Side-chain changes in a nanobody modelled against a TlpA family protein

A helical tyrosine, flanked by side chains from the nanobody's CDR2 loop, was the most distinctive residue of the site on the target, a TlpA family protein disulfide reductase from an uncultured Campylobacter species. All structures and binding outcomes described here were computed, and none was checked by experiment.

Target sequence (possibly a single domain): ERTLKIEGNDKPLVLFFYTSGCGACKAQVPALNELQASGNALVIGVLGDGKGLEADAAVAREKGIKFPSVSGANSVKYFETIVGGIFGTPTSVIYDKNGKAVKKLIGLYPKSAFETQLKLMN

Starting nanobody: QVQLVESGGGLVQAGGSLRLSCAASGFTFRLSSFHWYRQAPGKEREWVAAIYIIFGSTHYADSVKGRFTISRDNAKNTVYLQMNSLKPEDTAVYYCNVEPYFGSDGQYNYWGQGTQVTVSS

Predicted complex (target, then binder):
């Protein structure tokens, strides 16, 4: 059973997989920004089609992303592998406080769908 | 103002050990991933090992698995490569590379200047 435990972090983790041309990904961002800002989860973005750090930062700015993202080829490969593959974007994978994957949300979801999962972990 | 300072290279006999260090400054260390690469004379640069600082997870090329260990010291913002059971084919310049995270502020991929490791038979 694979875990993704973050040293020093006792909050749930949301991995958000997105691509540069993905409109549904942009629509998902406000809910995730709110989750990150509330302190209820750590959100990390994974940009699957990165072209270089400067261009990738511009993608994040255009989508309004306020949480940290990675786009390096090694990092993306690592995260896509550990979640069991990505079939489309957006995809959000939710981990509990102990680093166990509890939900994979494929597609666009309201903030309440994330909040429901976080409440079930209490 | 990102800086990566590599150290610990040198000459060692086959079967020996070396510990390389990569001291980092000028960015958020905890959210970064660090990689070691090496380049032998006349060969293309090859990936050796990675550590994802926030998770502590490590990965290795097959050629070094079981002999090399990548680790970090979060208090010192430093990444290490412990190289055991060294072979002449490990002779190379070893480079530290960081993949920082990005958000609203953007960040660049950075390389150190490299440290020479020479393994004599």
């Amino acid at each position: 059973e694979r875990t993704l435990k973050i040293e020093g972090n006792d909050k749930p983790l949301v991995l958000f997989f997105y691509t540069s041309g993905c409109g549904a990904c942009k629509a998902q961002v406000p809910a995730l920004n709110e989750l990150q800002a509330s302190g209820n989860a750590l959100v990390i973005g994974v940009l699957g089609d990165g072209k270089g750090l400067e261009a990738d930062a511009a993608v994040a700015r255009e989508k309004g992303i306020k949480f940290p993202s990675v786009s390096g080829a090694n990092s993306v490969k690592y995260f896509e592998t550990i979640v069991g593959g990505i079939f489309g974007t957006p995809t959000s994978v939710i981990y509990d406080k102990n680093g166990k994957a509890v939900k994979k949300l494929i597609g666009l979801y309201p903030k309440s769908a994330f909040e429901t999962q976080l409440k079930l972990m209490n | 103002q990102v800086q990566l300072v590599e150290s610990g290279g040198g000459l060692v006999q086959a079967g020996g050990s070396l510990r390389l260090s990569c001291a980092a400054s000028g960015f958020t260390f905890r959210l970064s991933s660090f990689h070691w690469y090496r380049q032998a004379p006349g060969k293309e640069r090859e990936w050796v090992a990675a550590i994802y600082i926030i998770f502590g997870s490590t990965h290795y090329a097959d050629s070094v698995k079981g002999r090399f260990t990548i680790s970090r010291d979060n208090a010192k913002n430093t990444v290490y490569l412990q190289m055991n059971s060294l072979k002449p084919e490990d002779t190379a310049v070893y480079y530290c590379n960081v993949e920082p995270y990005f958000g609203s502020d953007g960040q660049y991929n950075y390389w150190g200047q490299g440290t020479q490791v020479t393994v004599s038979s």

Residues were numbered sequentially along each chain, without an antibody scheme. The tyrosine was target Tyr78. Beside it, CDR2 covered a hydrophobic patch that included target Ile6 and Phe79, while CDR3 lay along the target loop from Pro68 to Gly72. Each variant was compared with the parent sequence, the best design up to that point.

Changing binder Tyr101 to Ala was predicted to impair binding. The tyrosine had rested on target Pro68, and the variant could not be placed with confidence. A methyl group probably covered too little of the proline ring.

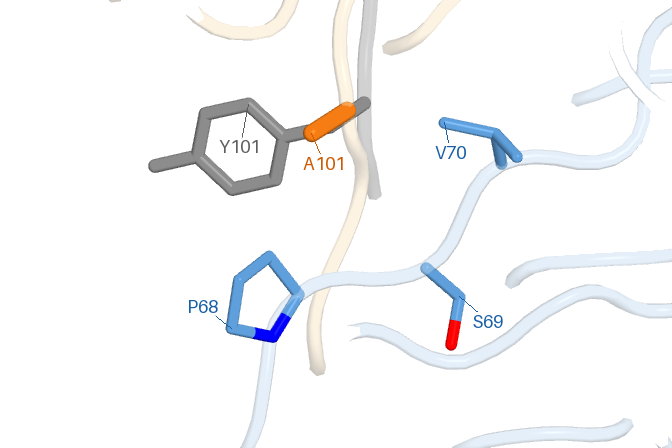
Tyr101 to Ala near target Pro68, Ser69 and Val70, with the old side chain gray, the new one orange and target residues blue. In every panel, a dashed line is a polar contact in that particular model; the text counts only contacts that most of the models share.

Binder Phe55 to Leu together with Phe102 to Tyr was disfavored by the calculation, which gave no reliable complex. Phe55 had packed against target Leu4, Ile6, Leu13 and Phe79. Phe102 had sat among target Leu47, Asp56, Ala57, Ala60 and Ser69 to Ser71, forming a backbone hydrogen bond with Ser69. Either the smaller leucine or the added hydroxyl could have been responsible.

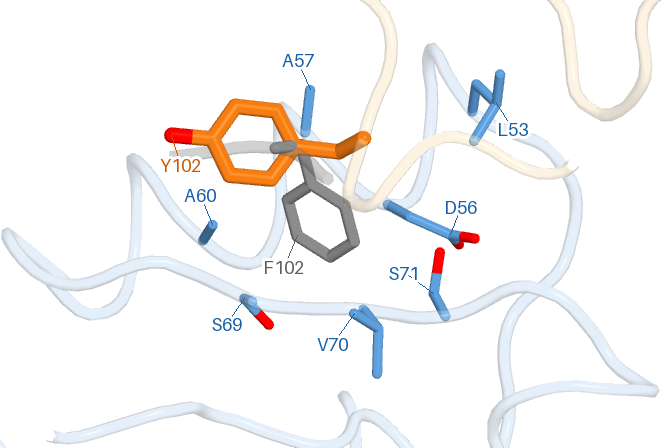
Phe102 to Tyr among target Asp56, Ala57, Ala60 and Ser69 to Ser71.

With binder Phe102 changed to Val, predicted affinity decreased and the binding mode became uncertain. Valine, short and branched near the backbone, presumably could not fill the pocket between the target's helix and loop.

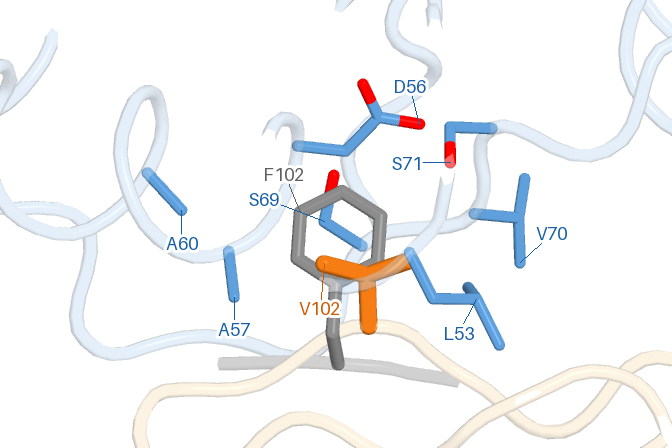
Phe102 to Val beside target Leu53, Ala57 and Val70.

The pairing of binder Glu99 to Asp and Tyr108 to Phe was predicted to be deleterious, and no dependable structure emerged. Glu99 had lain against target Gly72 and hydrogen-bonded to Ser75, whereas Tyr108 had only grazed target Leu53. The shorter aspartate may have fallen short of the serine, although neither change was tested alone.

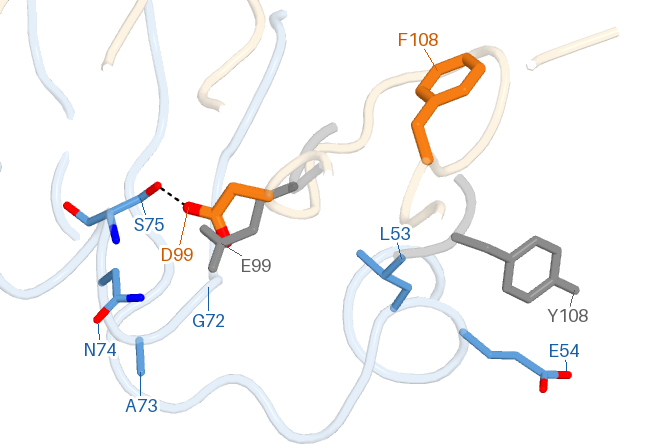
Glu99 to Asp and Tyr108 to Phe near target Leu53, Gly72 and Ser75.

Binder Phe102 to Leu was predicted to weaken binding, again leaving the placement unresolved. Leucine preserved hydrophobicity, so the pocket by target Ala57 and Val70 appeared also to require the size or flatness of the ring.

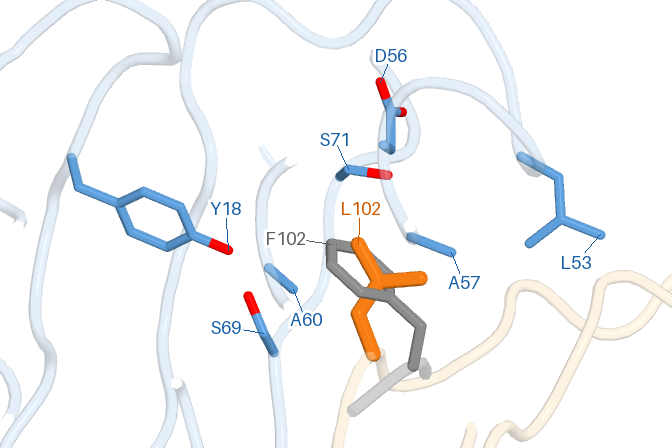
Phe102 to Leu with target Tyr18, Ala57 and Ser69.

Predicted affinity decreased when binder Tyr101 was changed to Ser, and the complex was poorly defined. Serine retained a hydroxyl but no ring, suggesting that the aromatic surface was what mattered against target Pro68.

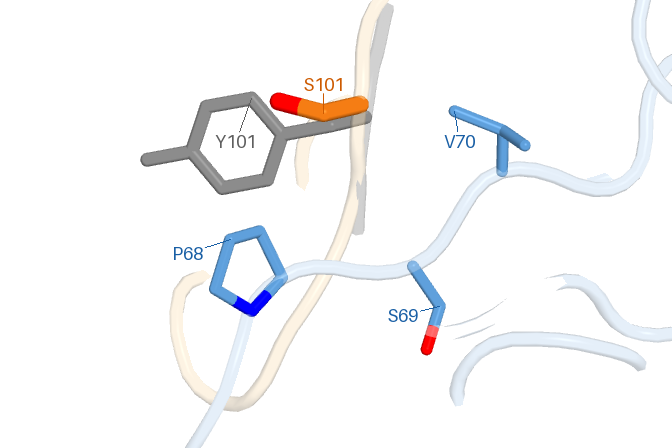
Tyr101 to Ser beside target Pro68, Ser69 and Val70.

Combining binder Arg30 to Phe with Phe55 to Leu was predicted to be roughly neutral, and the parent sequence was retained. The nanobody shifted on the target. Position 30 exchanged a hydrogen bond to the target Glu7 backbone for packing on Ile6, while Leu55 left the hydrophobic patch and just brushed target Asn74. Binder Tyr52 lost its hydrogen bonds and its packing on target Ser75 but settled against Asn74, and binder Ile54 met target Tyr78. The new packing may have offset the losses.

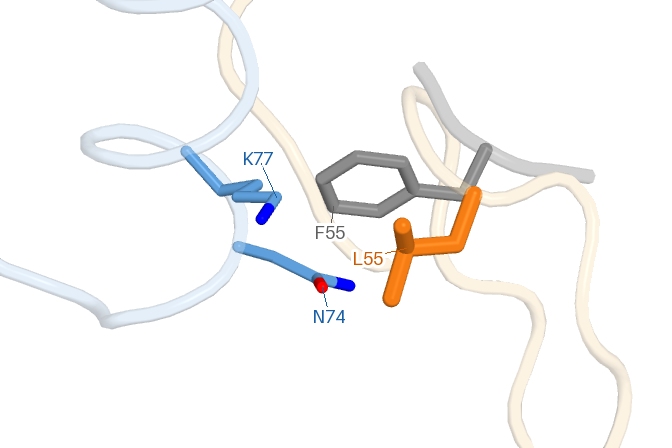
Phe55 to Leu near target Asn74 and Lys77, with the old binder superimposed on the new pose.

The calculation disfavored binder Phe102 to Ala and could not settle on a pose. Alanine could in principle keep the backbone hydrogen bond to target Ser69, but would leave the pocket largely empty.

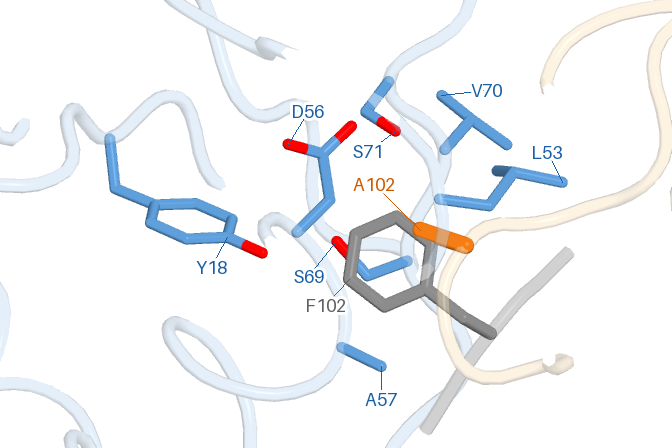
Phe102 to Ala among target Tyr18, Asp56, Ala57 and Val70.

On its own, binder Phe55 to Leu was predicted to impair binding, with no trustworthy placement. Leucine probably spanned the patch from target Leu4 to Phe79 less well than the ring. Its earlier tolerance thus seemed to depend on Phe30 and the shifted pose.

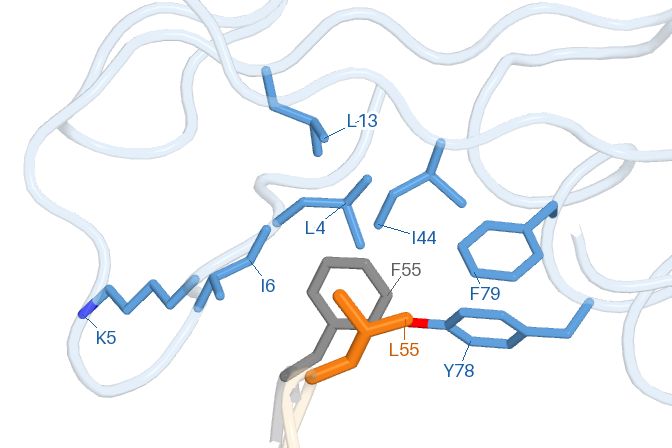
Phe55 to Leu facing target Leu4, Ile6, Leu13 and Phe79.

For binder Phe55 to Asp combined with Tyr101 to Arg, predicted affinity decreased and no convincing complex was obtained. Both changes put charge where rings had met nonpolar surface, at the patch around target Ile6 and at target Pro68. The cost of burying charge was a plausible cause, but the effects were not separated.

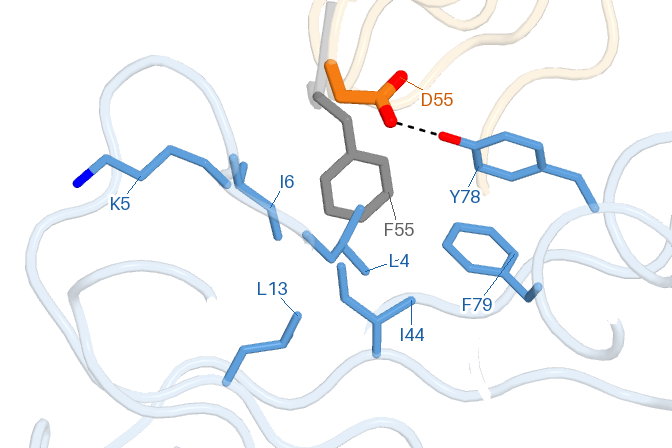
Phe55 to Asp facing target Ile6, Leu13, Ile44 and Phe79.

Binder Tyr52 to Leu with Pro100 to Arg was predicted to be deleterious, and the orientation was left in doubt. Tyr52 had packed on target Ser75 and Tyr78 and hydrogen-bonded to the backbone of Asn74 and Ser75, while Pro100 had touched target Leu53. Losing either the aromatic side chain or the proline's restraint on CDR3 could have explained the result.

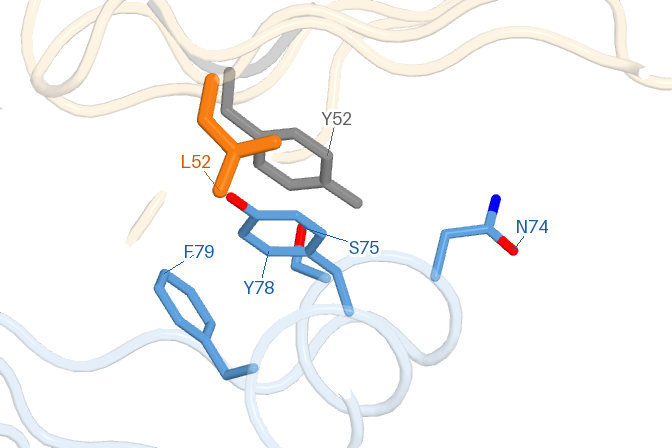
Tyr52 to Leu beside target Asn74, Ser75, Tyr78 and Phe79.

Binder Tyr52 to Phe with Gly103 to Leu was predicted to strengthen binding greatly, and this variant became the parent sequence. Phe52 lacked the hydroxyl's hydrogen bonds but stayed on target Ser75 and Tyr78 and now reached Phe79. Leu103 packed on target Pro68, where glycine had barely approached Ala57, Ala60 and Phe67. Elsewhere, hydrogen bonds formed from binder His35 to target Ser75 and from binder Glu99 to the target Gly72 backbone, while binder Arg30 lost its bond to target Glu7. Added nonpolar contact probably drove the gain, though neither change could be credited individually.

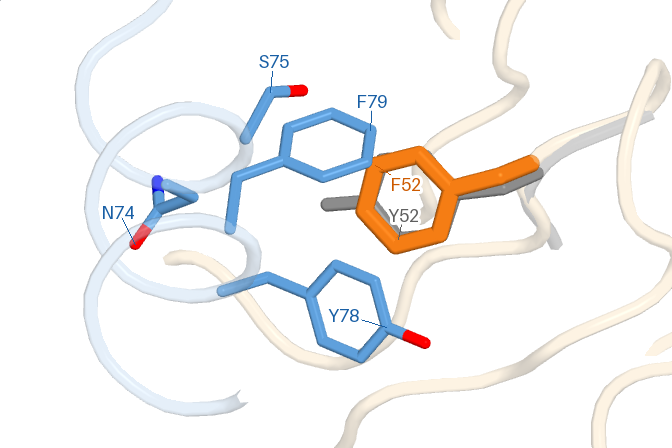
Tyr52 to Phe beside target Asn74, Ser75, Tyr78 and Phe79.

Predicted affinity increased sharply with binder Tyr101 to Phe, which was carried forward. In the parent sequence the tyrosine now lay against target Ile44, Pro68, Ser69 and Val70, and phenylalanine kept the same neighbors. The Arg30 hydrogen bond returned, and the two just gained by His35 and Glu99 disappeared. These contacts did not explain the size of the effect; possibly the hydroxyl had been costly to bury in mostly nonpolar surroundings.

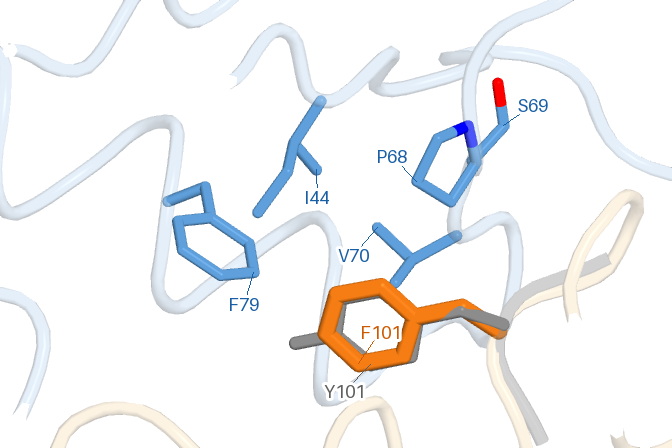
Tyr101 to Phe against target Ile44, Pro68, Ser69 and Val70.

Binder Thr58 to Ile was predicted to weaken binding and was not kept. Threonine had scarcely touched target Tyr78, and isoleucine made no persistent contact. In CDR3, Leu103 moved from target Ala60 and Ile65 to Phe67 and Pro68, and the Ser104 backbone gained a hydrogen bond to target Arg61. These distant differences offered no clear explanation.

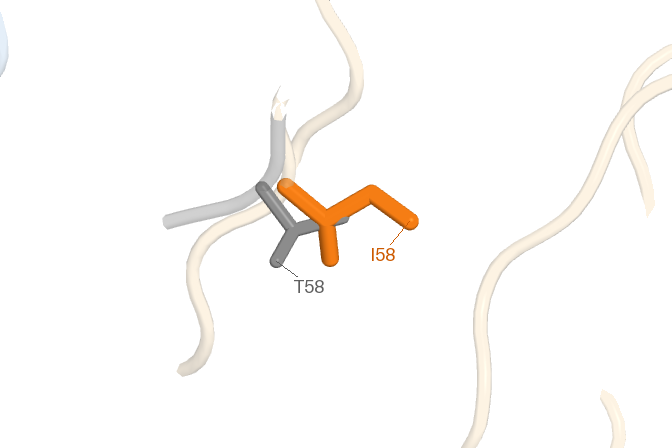
Thr58 to Ile, with no target residue close enough to be drawn.

The change of binder His59 to Tyr was favored by the calculation and entered the parent sequence. Histidine had packed on target Tyr78, whereas tyrosine also reached Lys77, and binder Glu99 regained its hydrogen bond to the target Gly72 backbone. The larger ring probably covered more of the helix, including the lysine's aliphatic stem.

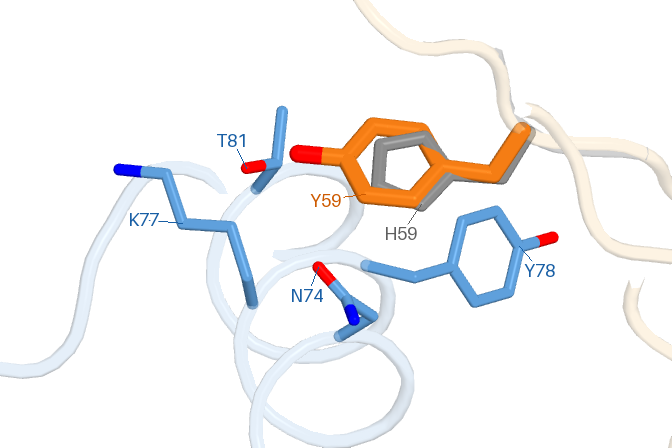
His59 to Tyr near target Asn74, Lys77, Tyr78 and Thr81.

Binder Ser57 to Gly together with Leu103 to Gly was predicted to impair binding severely. Position 57 lost its hydrogen bond to target Tyr78, and position 103 went from packing on target Phe67 and Pro68 to merely skimming Phe67. Binder Phe55 also lost contact with target Ile44. Both glycines removed interactions and may have loosened their loops, so their shares remained unknown.

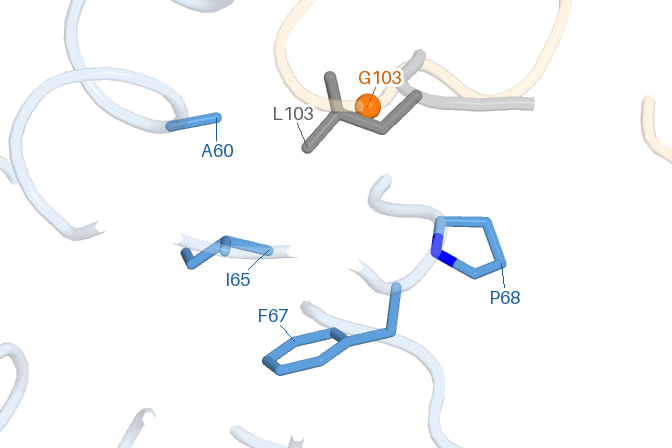
Leu103 to Gly near target Ala60, Ile65, Phe67 and Pro68.

The best design therefore carried Tyr52 to Phe, His59 to Tyr, Tyr101 to Phe and Gly103 to Leu. Its interface was modelled with confidence, and its predicted binding was far better than that of the starting nanobody.

Final sequence: QVQLVESGGGLVQAGGSLRLSCAASGFTFRLSSFHWYRQAPGKEREWVAAIFIIFGSTYYADSVKGRFTISRDNAKNTVYLQMNSLKPEDTAVYYCNVEPFFLSDGQYNYWGQGTQVTVSS

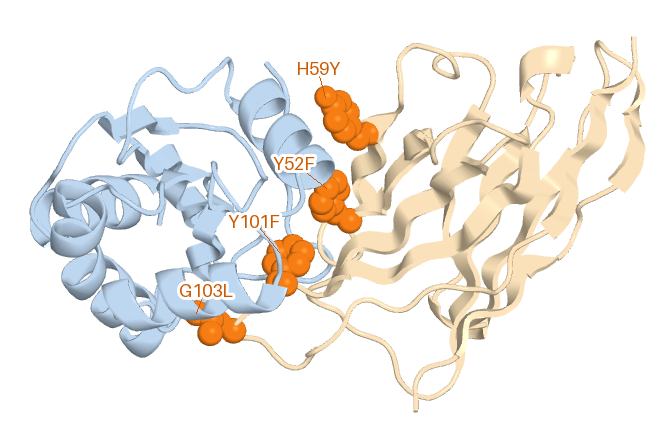
The final complex, with the target pale blue, the binder pale orange and side chains that differ from the start as orange spheres.

Overall, the predictions favored aromatic rings at the main binder positions: Phe102 in the pocket by target Ala57 and Val70, Phe101 on Ile44 and Pro68, Phe55 on the patch around Ile6 and Phe79, and Tyr59 on Lys77 and Tyr78. Binder Phe52 against the same helix and Leu103 on target Phe67 and Pro68 were favored as a pair. Polar support came from binder Ser57 to target Tyr78, Glu99 to Gly72 and Ser75, and Arg30, Ile54 and Arg72 to Glu7, although none of these links was tested in isolation. The calculation argued against smaller or aliphatic residues at binder position 102, small residues or tyrosine's hydroxyl at 101, leucine alone at 55 and isoleucine at 58. On evidence from paired changes only, it also disfavored charge at 55 and 101 and glycine at 57 and 103.